Biochemist: The target is a PE domain-containing protein from Hoyosella: MTTPTEQIHLLNALSGGLASGELKLSSEAIGQAIACCDAYINAMARLRRTFVNTDENHGFGNLPSGQAIGRHFADKRLEMATVLGEYIEVAERIKETFVAARQRYAETHSAHVAALGSG

The starting binder is an antibody Fv: VH: EVQLEESGPELVKPGASVKISCKASGYDFDYFYSNWLRQKPGQGLEWIGWVYEGYDDYNEKFKDKATLTADTSSSIVYMHLSSLTSDDNAVYFCTRSLLLYTFDYWGEGTLLTVSS VL: DILMTQTPLSLPVSLGDQASISCRSSQSLLNIFGDNNLEWYLQKPGQSPTLLIYKGSNRASGVPDRFSGSGSGTDFTLKISRVEAEDLGVYYCFQNFAHPPTFGAGTKLEVK

Predicted structure:
Amino acid sequence: MTTPTEQIHLLNALSGGLASGELKLSSEAIGQAIACCDAYINAMARLRRTFVNTDENHGFGNLPSGQAIGRHFADKRLEMATVLGEYIEVAERIKETFVAARQRYAETHSAHVAALGSG
Amino acid sequence: EVQLEESGPELVKPGASVKISCKASGYDFDYFYSNWLRQKPGQGLEWIGWVYEGYDDYNEKFKDKATLTADTSSSIVYMHLSSLTSDDNAVYFCTRSLLLYTFDYWGEGTLLTVSS
Amino acid sequence: DILMTQTPLSLPVSLGDQASISCRSSQSLLNIFGDNNLEWYLQKPGQSPTLLIYKGSNRASGVPDRFSGSGSGTDFTLKISRVEAEDLGVYYCFQNFAHPPTFGAGTKLEVK
Repeated sequence: MTTPTEQIHLLNALSGGLASGELKLSSEAIGQAIACCDAYINAMARLRRTFVNTDENHGFGNLPSGQAIGRHFADKRLEMATVLGEYIEVAERIKETFVAARQRYAETHSAHVAALGSG
Repeated sequence: EVQLEESGPELVKPGASVKISCKASGYDFDYFYSNWLRQKPGQGLEWIGWVYEGYDDYNEKFKDKATLTADTSSSIVYMHLSSLTSDDNAVYFCTRSLLLYTFDYWGEGTLLTVSS
Repeated sequence: DILMTQTPLSLPVSLGDQASISCRSSQSLLNIFGDNNLEWYLQKPGQSPTLLIYKGSNRASGVPDRFSGSGSGTDFTLKISRVEAEDLGVYYCFQNFAHPPTFGAGTKLEVK
């Protein structure tokens, strides 16, 4: 069983090999790669939501010292939400490579069928 | 070609629930997110949530109001809205997106009217 | 939530005029790859919205070249070089940078 981090690195490597032409994948394999990208994106989006949700006083009271601590933790949570958003952006870029490959396969197959039908 | 066919207008009483549907055709349903959005009379658009391949995500504002499901074998997406009030009066759109939050095709909208 | 502010809210024009609609976001929409996560939609009267522009400046399939999007970060503009009757309706800017994604209040393009 691979971790989500290991999965996205594998998907990135596969997308690179596909884009360079060094790797050929079936339509089914490309579909599975897309689904794995989406699973990663969804896991990161779900985790990111836990960092965006904040209480007004953050559980540290309303005195100046408690509010200062609360603001510090809110800032750290927003920083984490930003980083997770960047991870999603990377995964979306990787997904685009697989989607483009699957679209090209569909277009090539349609052109081949049309050529046979006209011949 | 690409079509998103929403169920027809709904007239319901306060406190009731409703389930509206969106039938997708003309594309490979498994490749796309299915989204729902709301437009209240005279107001702008709000994103409610999406479903994709057994996953879902919601705008926090709607997570206790809306439940999204999909039947991939029939290419139908459903939205269940609960505990309806006049605040839920709106047109509800289904949309698709290949990547998160780019809505390239839209249903015609489902008008929901909640009245006593 | 990211606030999207459109100006003007109403834009009367004569057909054939150029139109310009402004959108400002409360946070930068520029991602680490240099793409702006901003889109423009047109909702014609009685119809569903349609996608016009994605990533700030890319026209969606089938959108005429009289539509152009520009700007970066927090300030974005949609221009229509020669307004036609079919262009009338409400234009929405939309950010897909942060969760939840959010729309502007809209700009109604209408005949003077």

Where do they meet?

Structural biologist: On a charged, helical surface. Heavy Y33 and Y52 hydrogen-bond to target D38, heavy D57 pairs with target R49, and heavy L99 rests against target E92 and E96. Light CDR1 lies along target E86 to R93. Numbering is sequential along each chain, and residues not labelled heavy or light are the target's. All structures and binding outcomes here are computed, not measured.

Biochemist: Does the first round, heavy L99R/light D35M, weaken binding?

Structural biologist: Yes, it is predicted to. The swaps remove heavy L99's packing and light D35's salt bridge to R93. The variant cannot be placed reliably, so its new contacts are unknown. The start remains the baseline.

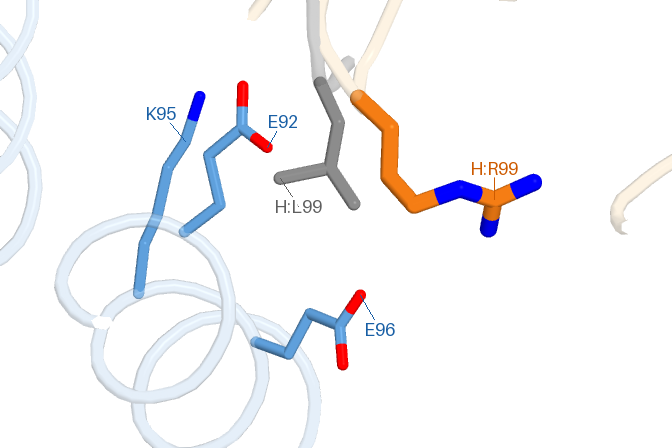
Heavy L99R overlaid on the earlier pose near E92, K95 and E96, with the old side chain gray, the new orange and target residues blue. The close-ups each come from a single predicted structure, whose polar contacts are dashed; the text follows the consensus of the predictions, so the two can differ.

Biochemist: Does light D35M alone gain or lose affinity?

Structural biologist: It loses predicted affinity, again without a dependable pose. In this starting background, the bridge to R93 may help anchor the antibody.

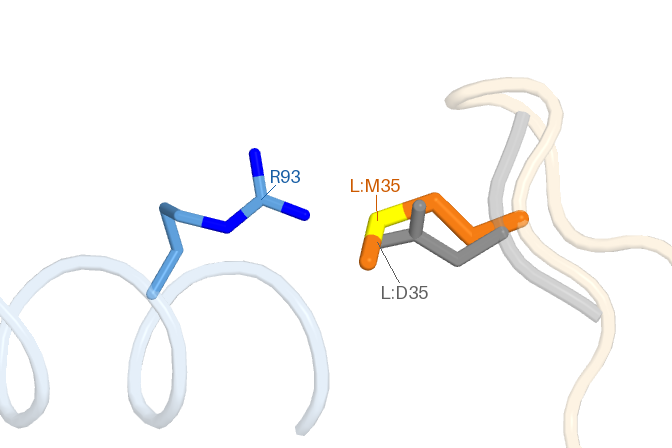
Light D35M overlaid on the earlier pose beside R93.

Biochemist: True or false: heavy Y52K/Y55D would outperform the baseline.

Structural biologist: True, by a large predicted margin. Heavy K52 still packs against D38 but trades a hydrogen bond for a salt bridge. Heavy Y55 leans on N42, whereas the aspartate pairs with R46. Complementary charges probably explain the gain, though neither swap is isolated. This becomes the baseline.

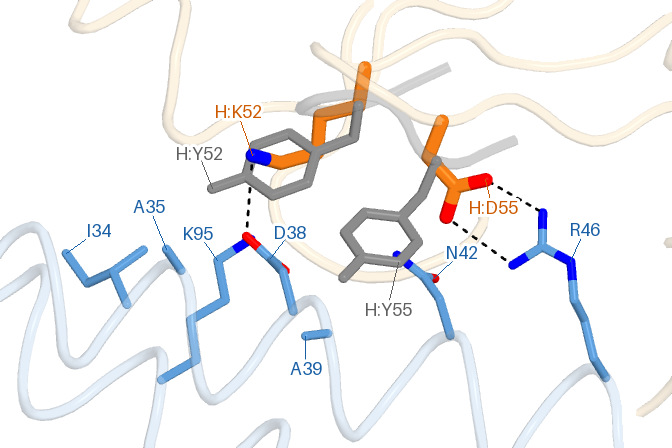
Heavy Y52K/Y55D with target residues including D38, N42 and R46.

Biochemist: Might heavy W50N/L99N make a weaker binder?

Structural biologist: Yes, weaker in the prediction. Heavy W50 packs against N42, while the smaller asparagine finds no lasting contact. Heavy N99 stays against E92 and now hydrogen-bonds to E96. Losing the tryptophan's surface may outweigh that bond.

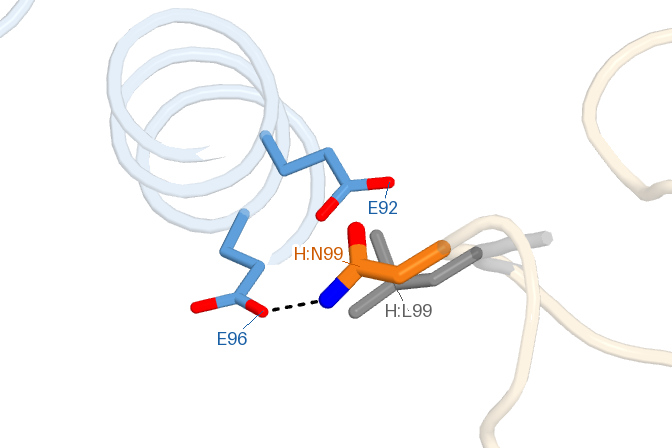
Heavy L99N beside E92 and E96.

Biochemist: Explain whether heavy K52R/L98P gains or loses affinity.

Structural biologist: It loses modelled affinity. Heavy R52 keeps the D38 bridge but comes near positive K95. Heavy P98 retains the backbone bond to K95, without leucine's packing against K95 and V99. Heavy Y31 also loses contacts with I34, K95 and R102. Repulsion and looser packing could both contribute.

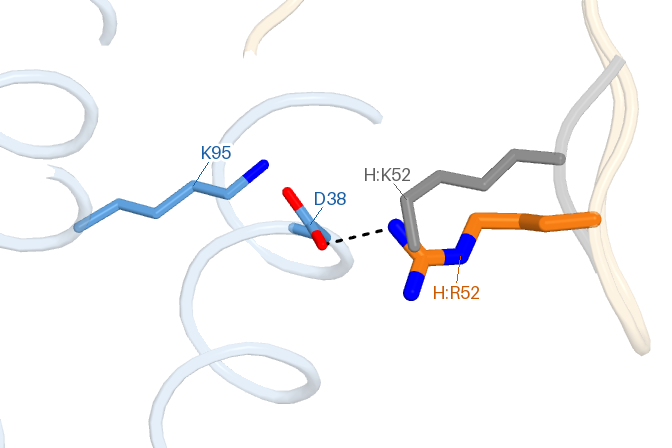
Heavy K52R beside D38 and K95.

Biochemist: True or false: heavy L100V/light F97W would beat the baseline.

Structural biologist: False, it is expected to underperform. Heavy L100 rests on I41 and makes a backbone hydrogen bond to E92; valine sustains neither. Light F97 only grazes R48, whereas tryptophan lies against E89. That contact apparently cannot make up for valine's shorter reach.

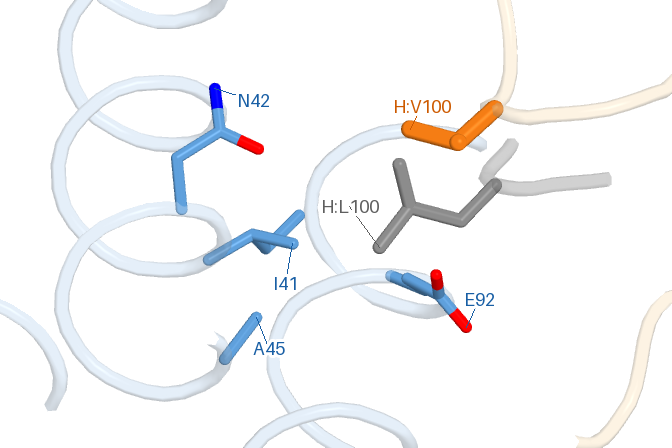
Heavy L100V among I41, N42, A45 and E92.

Biochemist: I wonder whether heavy Y33I/L99G weakens binding.

Structural biologist: Yes, predicted binding is far weaker. Isoleucine cannot reproduce heavy Y33's hydrogen bond, which in this baseline goes to N42, and glycine has no side chain to cover E92 and E96. Either loss could matter, but no trustworthy pose emerges.

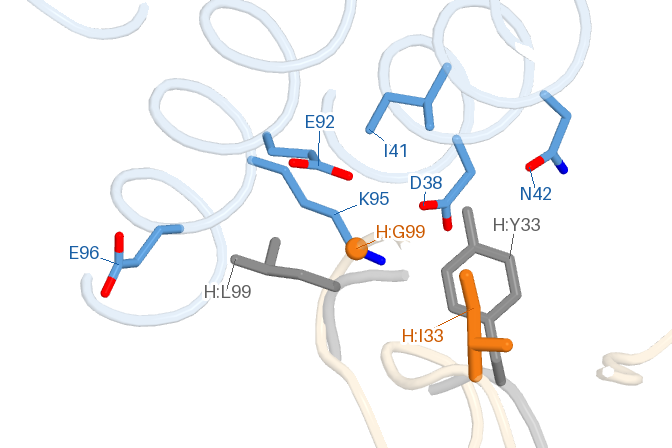
Heavy Y33I/L99G with target residues including N42, E92 and E96.

Biochemist: Does heavy Y33D/light H99E gain or lose affinity?

Structural biologist: It loses computed affinity. Light E99 preserves histidine's packing against R49 and adds a salt bridge to R48. Heavy D33, however, merely brushes N42, and heavy K52 stops packing against D38. Those losses seem to outweigh the new bridge.

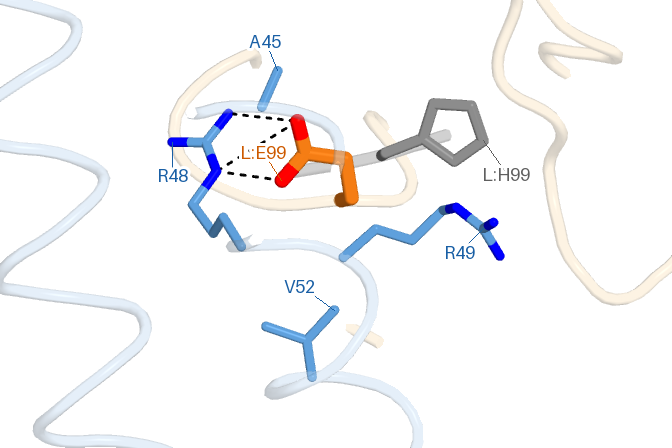
Light H99E near A45, R48, R49 and V52.

Biochemist: True or false: heavy Y33R/K52R would bind better.

Structural biologist: False, it is predicted to bind worse. Heavy R33 keeps the N42 hydrogen bond and adds a bridge to D38, while heavy R52 preserves lysine's contacts. Heavy R33's closeness to K95 may be costly, but the contacts do not clearly explain the decline.

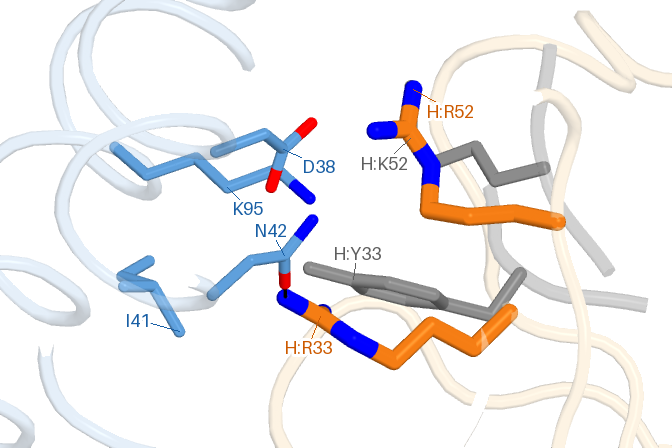
Heavy Y33R/K52R around D38, I41, N42 and K95.

Biochemist: Would light A98G make a weaker binder?

Structural biologist: Not weaker, just about equivalent in the prediction. Alanine has no consistent target contact and glycine only skims R48, so little seems to depend on this side chain. The baseline stays.

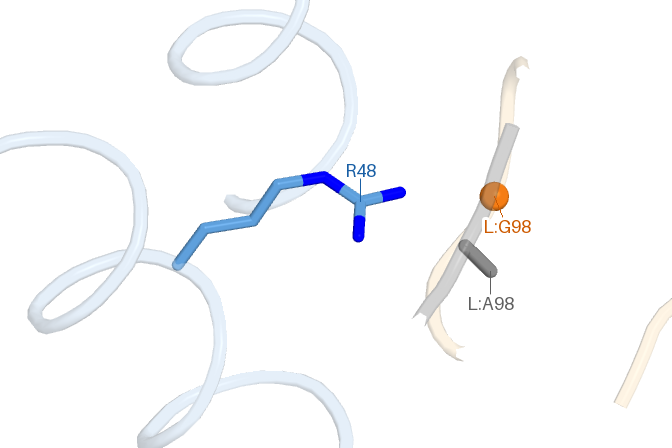
Light A98G beside R48.

Biochemist: Does heavy L99R alone gain or lose affinity on this baseline?

Structural biologist: It gains predicted affinity. Leucine only packs against E92 and E96; arginine still lies against E92 and forms salt bridges with E89, E92 and E96. A long cation appears to suit this acidic patch, although heavy W50 loses its N42 contact. The first round differs in background and includes light D35M, so its loss cannot be pinned on arginine. Heavy L99R joins the baseline.

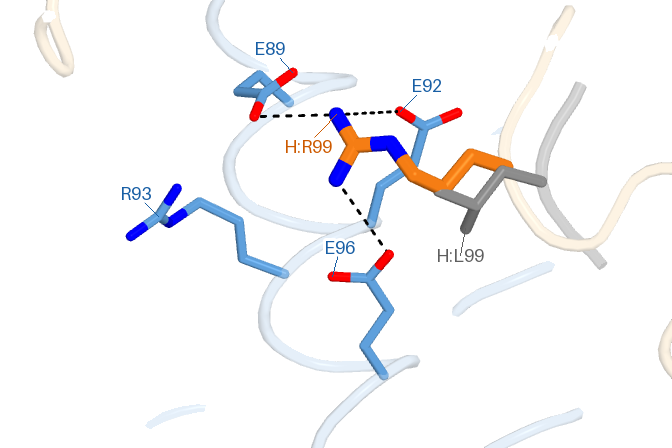
Heavy L99R among E89, E92, R93 and E96.

Biochemist: Can you tell me if heavy L100K weakens binding?

Structural biologist: No, modelled binding is about the same. Lysine gives up leucine's packing against I41 and I88 and its backbone bond to E92, hydrogen-bonding to N42 instead. The pose shifts, letting heavy Y33 bond to D38 and heavy W50 meet N42, which may compensate. The baseline keeps leucine.

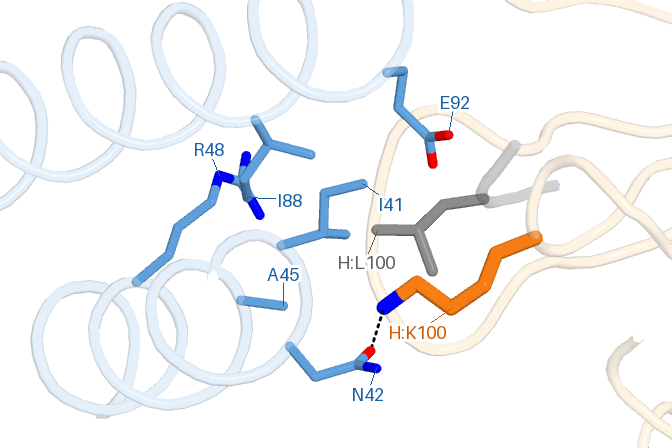
Heavy L100K with target residues including I41, N42, I88 and E92.

Biochemist: Explain whether light I32N/D35M gains or loses affinity.

Structural biologist: It gains computed affinity. Light I32 simply rests on E86, while asparagine adds side-chain and backbone hydrogen bonds to it. Light D35 bridges to R93 but here also sits near negative E89. Methionine gives up the bridge and packs against E89, which now pairs with light K55. Added bonding and reduced repulsion plausibly help, though light D35M alone fares worse in the starting background and cannot be credited separately. Both swaps carry forward.

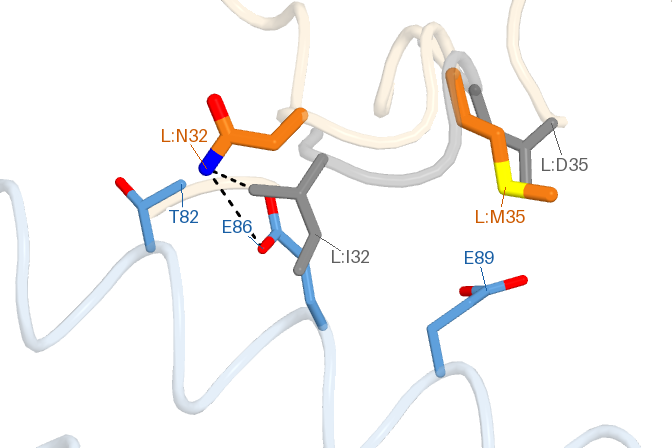
Light I32N/D35M near T82, E86 and E89, with the old binder overlaid on the new pose.

Biochemist: True or false: heavy Y31F/D57Y would outperform the baseline.

Structural biologist: False, it is expected to fall short. Heavy F31 keeps the packing against I34 and R102 but lacks the hydroxyl that bonds to R102. Heavy Y57 still touches R49, without aspartate's salt bridge. Heavy D28 gains a bridge to R102, apparently too little to offset those polar losses.

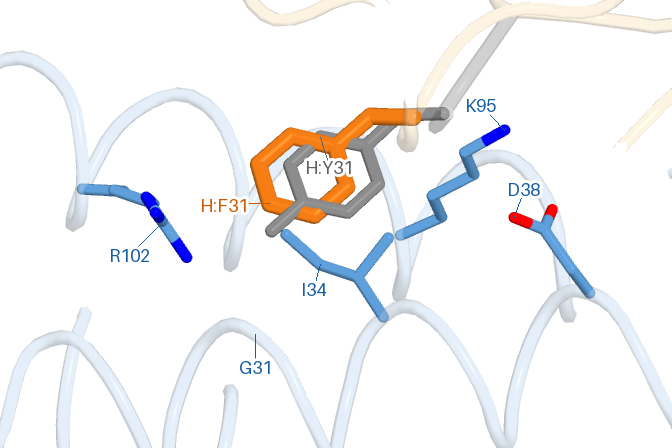
Heavy Y31F with target residues including I34, K95 and R102.

Biochemist: Does heavy R99Y make a weaker binder?

Structural biologist: Yes, far weaker by prediction. Tyrosine cannot supply arginine's salt bridges to E89, E92 and E96. Neutral leucine is tolerated here, so the bulky ring may also fit poorly, but without a reliable pose that remains conjecture.

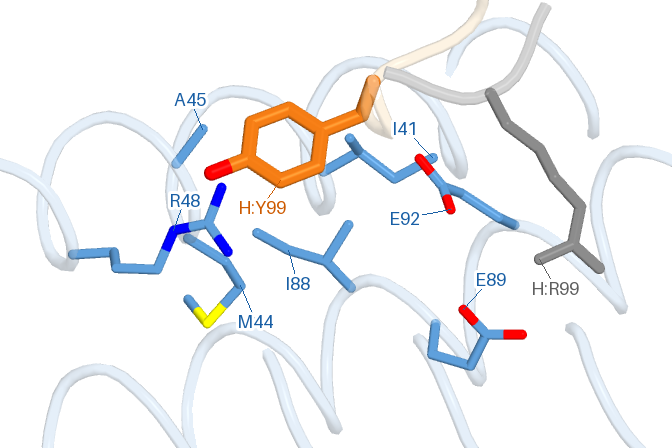
Heavy R99Y overlaid on the earlier pose, with target residues including I41, I88, E89 and E92.

Biochemist: Which design is best overall?

Structural biologist: Heavy Y52K/Y55D/L99R with light I32N/D35M. It is predicted to bind far better than the start, with moderate confidence in the interface. Its sequence is: VH: EVQLEESGPELVKPGASVKISCKASGYDFDYFYSNWLRQKPGQGLEWIGWVKEGDDDYNEKFKDKATLTADTSSSIVYMHLSSLTSDDNAVYFCTRSLRLYTFDYWGEGTLLTVSS VL: DILMTQTPLSLPVSLGDQASISCRSSQSLLNNFGMNNLEWYLQKPGQSPTLLIYKGSNRASGVPDRFSGSGSGTDFTLKISRVEAEDLGVYYCFQNFAHPPTFGAGTKLEVK

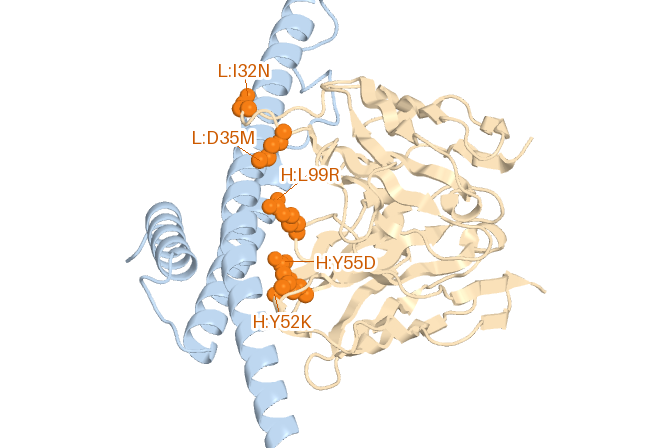
The whole final complex, with the target pale blue, the binder pale orange and side chains that differ from the start as orange spheres.

Biochemist: What does this target want from a binder?

Structural biologist: The predictions favor matching charges patch by patch: lysine at heavy 52 for D38, aspartates at heavy 55 and 57 for R46 and R49, and arginine at heavy 99 for E89, E92 and E96. Around them, they favor hydrogen-bonding tyrosines at heavy 31 and 33, and leucines at heavy 98 and 100 against V99 and I41, though heavy 100 tolerates lysine. Light N32 and M35 together suit E86 and E89, with light F33 covering V90.

They disfavor tyrosine at heavy 99, and light D35M alone in the starting background. The paired swaps also suggest avoiding smaller side chains where the target needs packing, new cations near K95, and the removal of polar partners for N42, R49 or R102. An extra salt bridge does not by itself ensure better predicted binding.